Designing a nanobody against valine--tRNA ligase

The target is valine--tRNA ligase from Oceanospirillales, possibly a single domain of it: MEEKCGLVTKLKDKERKTLSSRKQLIAMEVDIRMTDLKDKEQEVARLHEEVERLEDEIHRISNKLNNEGFVSRVPAAMIEKEQKKRAICQKKQARLKEQLQAIEA

The starting nanobody, numbered sequentially like the target: QVQLQESGGGLVQAGGSLTLSCAVSGLISSIDYDGWFRQAPGKEREFVAAIDEDDGDTYYTDSVKGRFTISRDNAKNTVFLQMNSLKPEDTAVYYCAALGDGDDGSSGDPFFTNYWGQGTQVTVSS

Folding the sequences together gives this model.
Amino acid sequence: MEEKCGLVTKLKDKERKTLSSRKQLIAMEVDIRMTDLKDKEQEVARLHEEVERLEDEIHRISNKLNNEGFVSRVPAAMIEKEQKKRAICQKKQARLKEQLQAIEA
Amino acid sequence: QVQLQESGGGLVQAGGSLTLSCAVSGLISSIDYDGWFRQAPGKEREFVAAIDEDDGDTYYTDSVKGRFTISRDNAKNTVFLQMNSLKPEDTAVYYCAALGDGDDGSSGDPFFTNYWGQGTQVTVSS
């Protein structure tokens, strides 16, 4: 189900294989590492772009909520809708930042 | 930069109907809501109805719920207010409004602004 701030896919960290198994390193590690690095770089770039988009949206909504021309003239339900939109964006952004931290850890 | 022109006002008997139209033109920045406000003599301008341009959600002041319907024709950039079961208390100048972020080209500071039409008189006789 799509969210109003756009589509976000949460990524789980891959479990690392059991450490210290030297026999698994020869063929599998080299091929997986090169493919994984490309995929990881593309995913990090995508996540950074989405974090920036959400930051811009949060800022735009916050400017609206700080504008007396808007908040003094419209029903509370419209203000509440904007507050909900901002909360959704903030929650989504926090999840993406967690994903970025996990990938880069 | 945005221009709003209302039409459709007039004199009508209580219980009657009118449809107000608002043509929106000019260089469009970011418009979040289209709306209608009204001002009766000696009173402040009050909110009547709004429609969210993104998802089409509608909002109404309590005194018009069930009687007024706001809608938008996106192809013509025109906003409508269908007013049914009109009462003498609905007598006012009705203003079309566009509510949203201004984009005036200033250095990187987004702002929210309101655009207003000149108003159209609606008079409901008892």

All structures and outcomes here are computed predictions, with nothing measured at the bench.

What happens with tryptophan in place of the nanobody's Tyr33 and proline in place of Leu99? The mutant comes out behind in the prediction, so the starting sequence remains the working design. In CDR1, tryptophan keeps the hydrogen bond to the target's Glu82 but trades Phe70 for Lys81. Proline makes no steady contact and may strain CDR3.

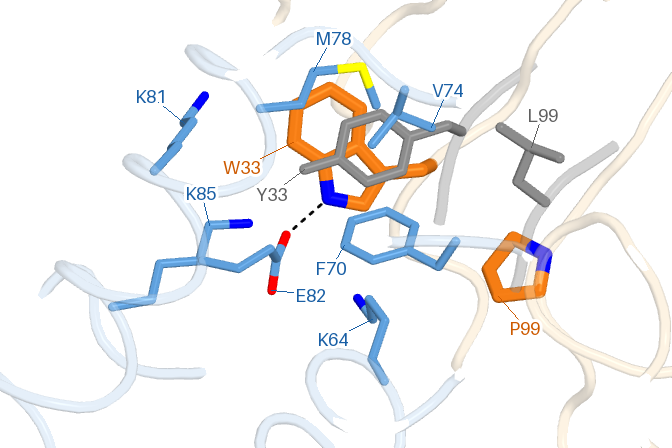
Trp33 and Pro99 near the target's Phe70, Met78 and Glu82, with old side chains gray, new ones orange and target residues blue. Throughout, dashed lines are the polar contacts of just the one model drawn; some don't hold up in repeat predictions, and the text doesn't count them.

How does CDR3 fare with asparagine in place of Asp101 and methionine in place of Pro110? Predicted binding is unchanged. The salt bridge to the target's Arg60 disappears, suggesting it is dispensable here, while methionine retains the backbone hydrogen bond to Asn63.

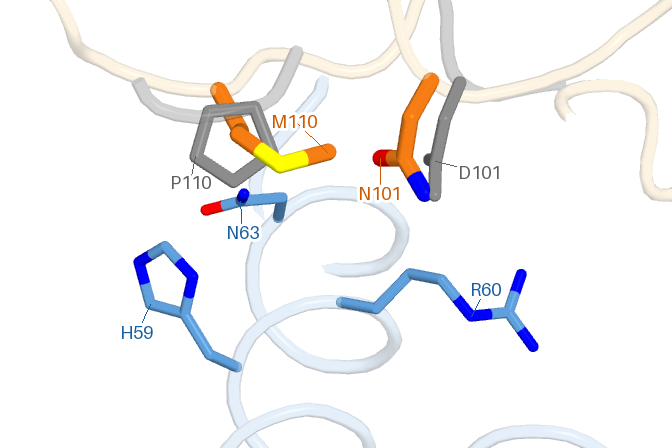
Asn101 and Met110 with the target's His59, Arg60 and Asn63.

What about phenylalanine in place of Tyr33 and isoleucine in place of Leu99? Computed binding goes down. Lacking a hydroxyl, phenylalanine cannot hydrogen-bond to the target's Glu82, and it also leaves Phe70, which isoleucine now touches. Tyrosine may suit this spot by serving both partners, though neither mutation is isolated.

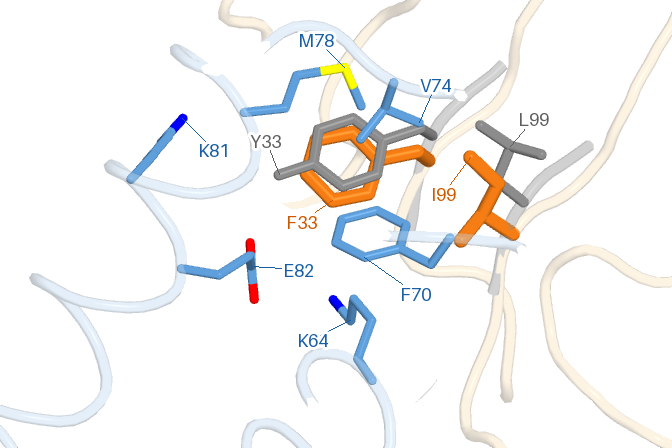
Phe33 and Ile99 with the target's Phe70, Met78 and Glu82.

What follows from glutamine in place of Ser30 and arginine in place of Asp52? The prediction stays level. In CDR2, arginine exchanges salt bridges to the target's Lys81 and Lys85 for one to Glu82. The nanobody's Asp54 picks up Lys85, perhaps compensating, while Gln30 finds no steady partner.

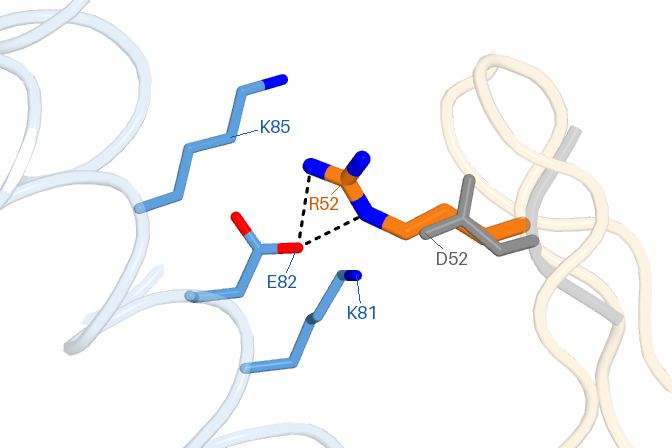
Arg52 with the target's Lys81, Glu82 and Lys85.

What comes of tryptophan in place of Phe112 and glutamine in place of Asn114? Computed binding holds steady. Tryptophan keeps the old contacts and adds the target's Asn63, and glutamine hydrogen-bonds to the backbone of Gly69. Extra contacts alone evidently need not help.

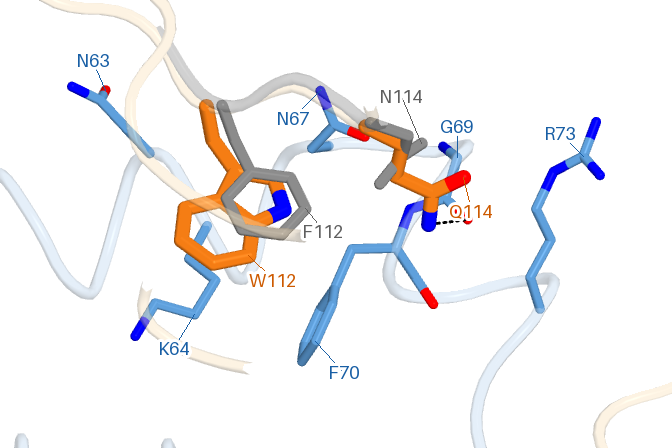
Trp112 and Gln114 with the target's Asn63, Lys64, Asn67, Gly69 and Phe70.

How about glutamate in place of Asp55 and lysine in place of Phe112? This pair is predicted to destabilize the complex severely. Glutamate preserves the salt bridge to the target's Lys81, but lysine loses the ring's hold on Lys64, Asn67 and Phe70. A positive charge may be unwelcome so near the target's Lys64.

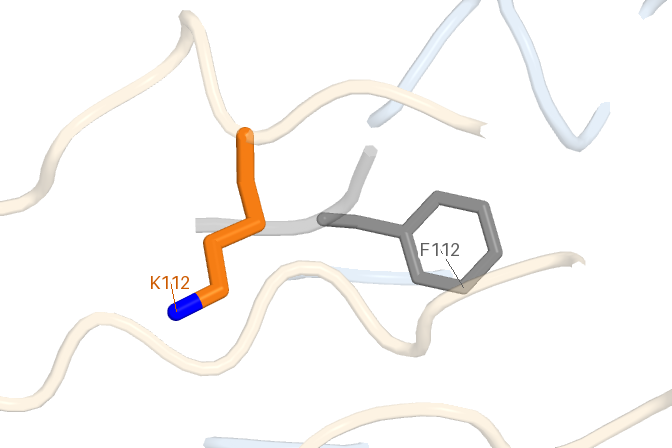
Lys112, with the old binder laid onto the new pose and no target residue close enough to draw.

What do isoleucine in place of Ser30 and methionine in place of Asn114 do? The mutant is expected to be a stronger binder and becomes the working design. Isoleucine, like serine, only grazes the target's Arg60, but methionine settles against Gly69. The nanobody's Phe47 also gains the target's Val74, and Phe112 gains Asn63. Closer nonpolar packing may explain the gain, though the mutations share the credit.

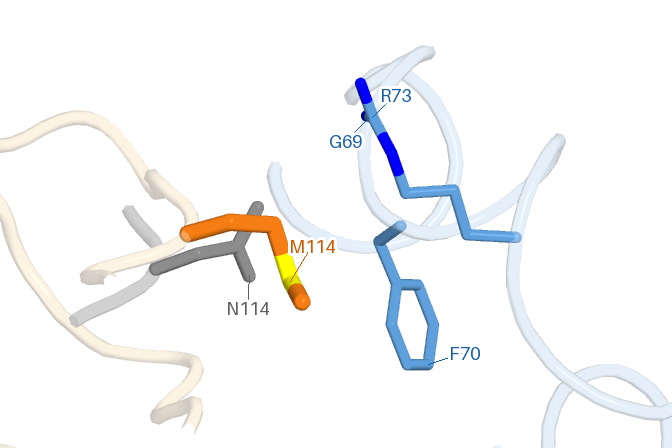
Met114 with the target's Gly69, Phe70 and Arg73.

What changes with glutamate in place of Asp57 and tryptophan in place of Met114? Predicted binding is much the same. Glutamate maintains the salt bridge to the target's Lys81. Tryptophan hydrogen-bonds to the Gly69 backbone and spreads over Arg73 and Val74, so there seems to be room for bulk but no reward.

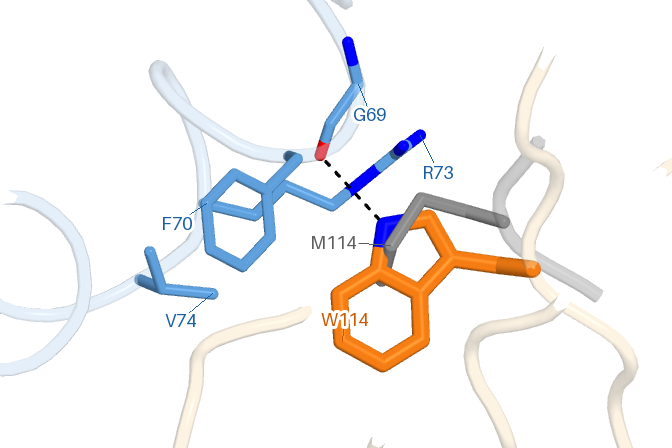
Trp114 with the target's Gly69, Phe70, Arg73 and Val74.

What results from tyrosine in place of Asp57 and alanine in place of Phe112? The mutant draws level in the prediction. Tyrosine gives up the salt bridge to the target's Lys81, while alanine still meets Asn63 and Lys64 and keeps the backbone hydrogen bond to Asn67. The ring appears optional here, which suggests lysine's earlier trouble lay in its charge.

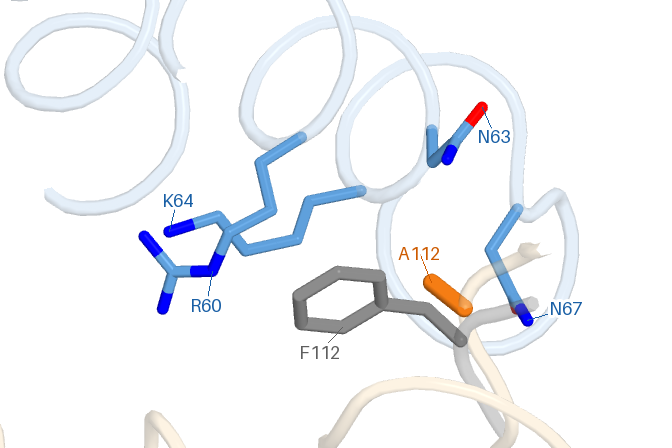
Ala112 with the target's Arg60, Asn63, Lys64 and Asn67.

What is the effect of glycine in place of Asp32 and valine in place of Pro110? Predicted binding is reduced. Glycine forfeits CDR1's salt bridges to the target's Arg60 and Lys64, and the nanobody's Asp101 also loses Arg60. Valine's backbone hydrogen bond to the target's Asn63 and a new bridge from the nanobody's Asp54 to Arg60 apparently cannot compensate.

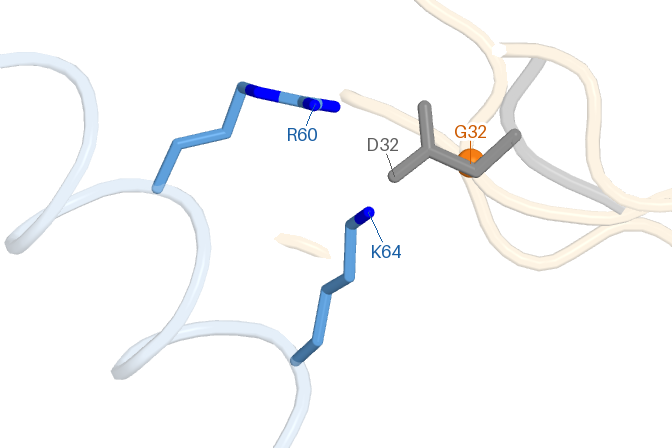
Gly32 with the target's Arg60 and Lys64.

How do valine in place of Ile30 and valine in place of Leu99 perform? Computed binding scarcely moves. Val30 rests against the target's Arg60, while the shorter Val99 keeps Phe70 but lets go of Lys64. Both sites seem to accept a smaller hydrophobic side chain.

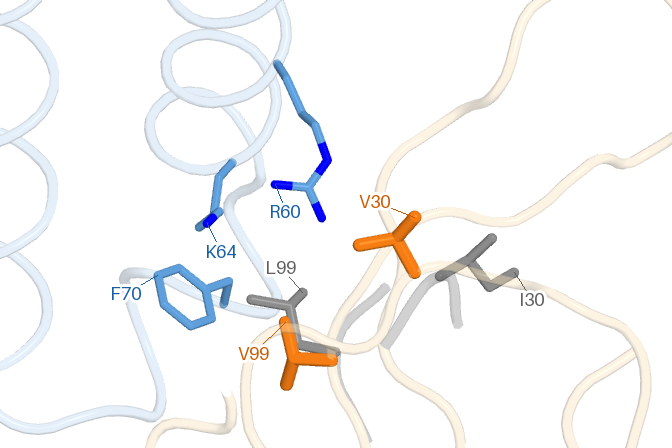
Val30 and Val99 with the target's Arg60, Lys64 and Phe70.

What happens with valine in place of Gly100 and lysine in place of Asp103? The pair is predicted to stabilize the complex, and both mutations join the working design. Neither CDR3 position touches the target steadily, before or after. However, Pro110 now lies against the target's His59 and Arg60 and forms a backbone hydrogen bond to Asn63, so the benefit may come from reshaping the loop.

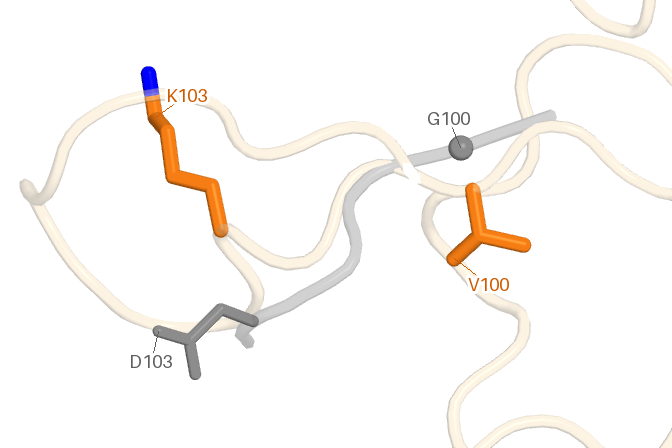
Val100 and Lys103, with no target residue close enough to draw.

What about asparagine in place of Ile31 with tryptophan in place of Met114? Predicted binding is unchanged. Position 31 stays clear of the target. Tryptophan trades methionine's contact, now with the target's Phe70, for Gly69, Arg73 and Val74, again without evident profit.

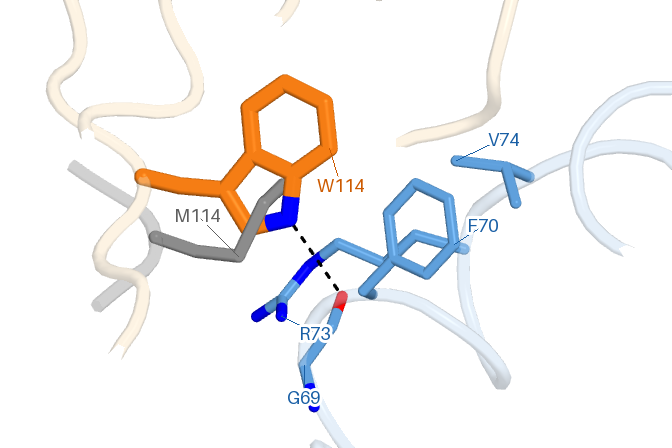
Trp114 beside the target's Gly69, Phe70, Arg73 and Val74.

How does CDR2 respond to proline in place of Asp52 and glutamate in place of Tyr59? Computed binding drops sharply. Proline abandons the salt bridges to the target's Lys81 and Lys85, and the nanobody's Asp55 loses its bridge too. Glutamate pairs with the target's Lys81 but leaves Ala77. Since arginine was tolerated at 52, loop distortion or the lost ring at 59 seems likelier than the missing aspartate charge alone.

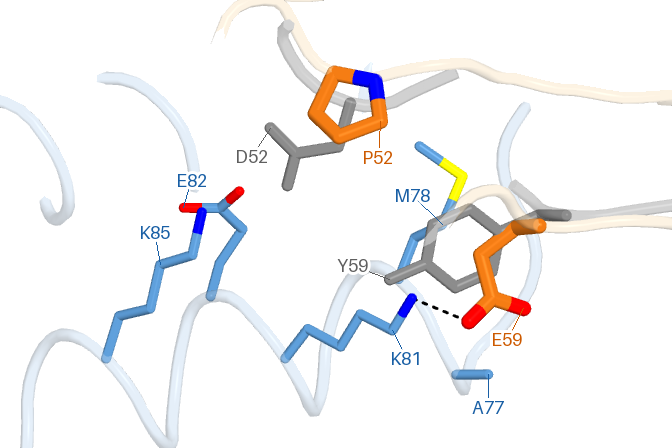
Pro52 and Glu59 with the target's Ala77, Met78, Lys81 and Lys85.

What follows from serine in place of Asp57 and histidine in place of Tyr59? The mutant is expected to bind about equally well. Serine replaces the salt bridge to the target's Lys81 with a hydrogen bond, and histidine leaves Ala77 but stays against Met78. A smaller ring apparently suffices.

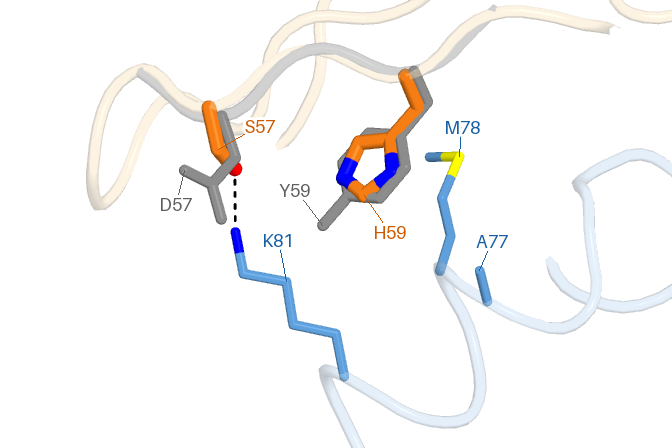
Ser57 and His59 with the target's Ala77, Met78 and Lys81.

What do lysine in place of Ile30 and asparagine in place of Asp32 bring? This mutant is expected to be a weaker binder. Lysine makes no steady contact, and asparagine offers only a hydrogen bond to the target's Lys64, where aspartate bridged both Arg60 and Lys64. Making CDR1 more positive probably suits this basic patch poorly.

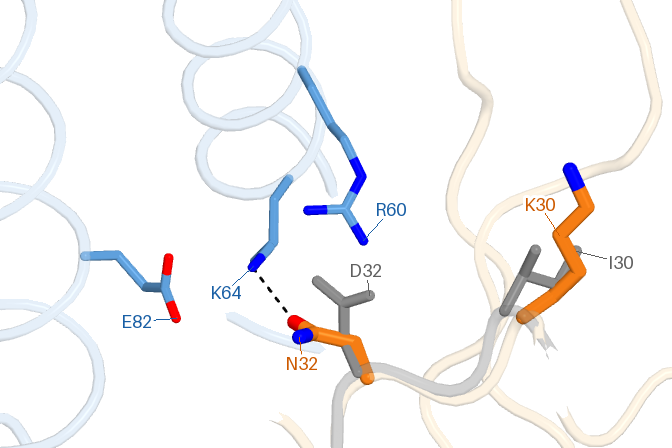
Lys30 and Asn32 with the target's Arg60 and Lys64.

How about lysine in place of Tyr59 and asparagine in place of Asp101? The mutant falls behind in the prediction. Lysine keeps the target's Met78 but loses Ala77, and asparagine drops the bridge to Arg60. Asn101 was tolerated earlier, so suspicion rests on Lys59, a positive charge near the target's Lys81.

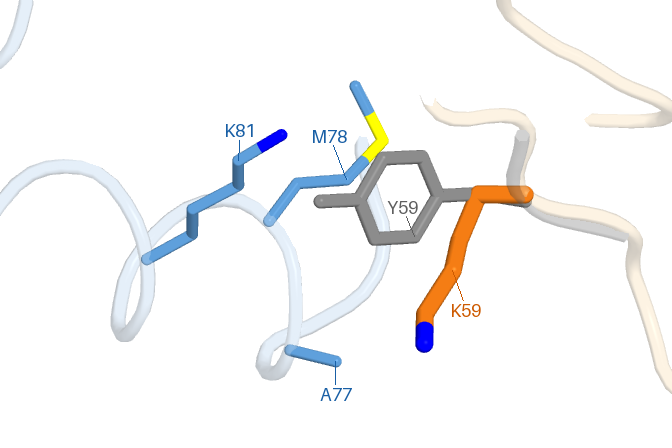
Lys59 with the target's Ala77, Met78 and Lys81.

What comes of alanine in place of Asp32 and glutamate in place of Asp55? Computed binding goes down. Alanine merely brushes the target's Arg60 and Lys64, and glutamate this time misses Lys81. Every mutant lacking Asp32 has slipped, which points to its charge, although each carried another mutation.

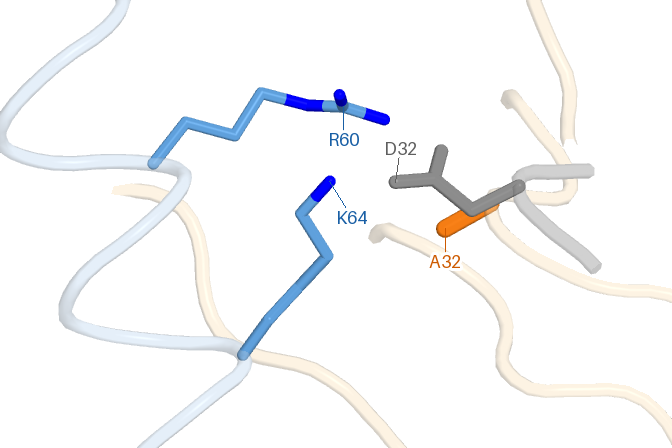
Ala32 with the target's Arg60 and Lys64.

What happens with phenylalanine in place of Ala50 and isoleucine in place of Met114? Predicted binding is greatly reduced. Isoleucine loses the target's Phe70, while phenylalanine meets Met78 as alanine did. Elsewhere, the nanobody's Phe47, Tyr33 and Asp32 lose the target's Met78, Phe70 and Arg60, respectively. The bulky ring may crowd this CDR2 site, though branched isoleucine could also fit poorly.

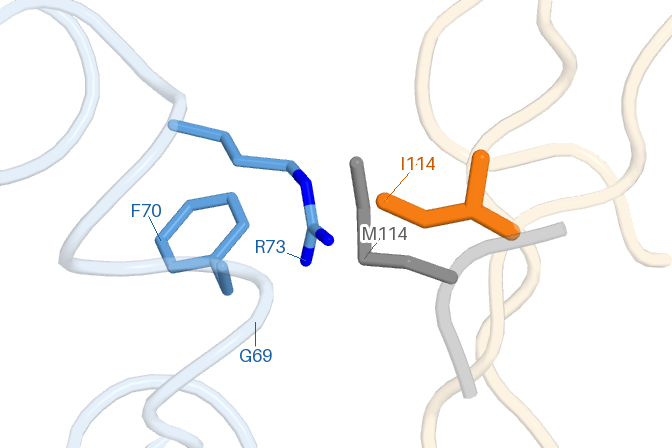
Ile114 with the target's Gly69, Phe70 and Arg73.

The best design carries Ile30, Val100, Lys103 and Met114, and comes out ahead of the start in the prediction, with a moderately confident interface: QVQLQESGGGLVQAGGSLTLSCAVSGLISIIDYDGWFRQAPGKEREFVAAIDEDDGDTYYTDSVKGRFTISRDNAKNTVFLQMNSLKPEDTAVYYCAALVDGKDGSSGDPFFTMYWGQGTQVTVSS

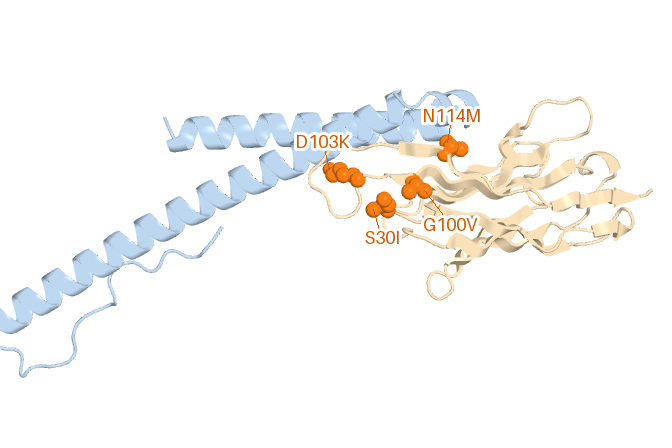
The final complex, with the target pale blue, the binder pale orange and the changed side chains as orange spheres.

The predictions favor a binder that covers the target's nonpolar patch and meets the basic residues on either side with acids. Tyr33 spans the target's Phe70 and Met78 and hydrogen-bonds to Glu82. Phe47, a small Ala50 and a ring at 59 surround the target's Met78, while the framework's Phe37 and Trp116 flank its Arg73. Asp32 appears the most valuable acid, pairing with the target's Arg60 and Lys64. The CDR2 aspartates face the target's Lys81 and Lys85 and seem individually more replaceable.

In CDR3, the predictions favor backbone hydrogen bonds from 110 and 112 to the target's Asn63 and Asn67, and they favor methionine at 114 along with isoleucine at 30, and Val100 together with Lys103. With the caution that every mutation came paired, they argue against replacing Asp32 or Tyr33, and against lysine at 59 or 112, proline at 52 and bulk at 50.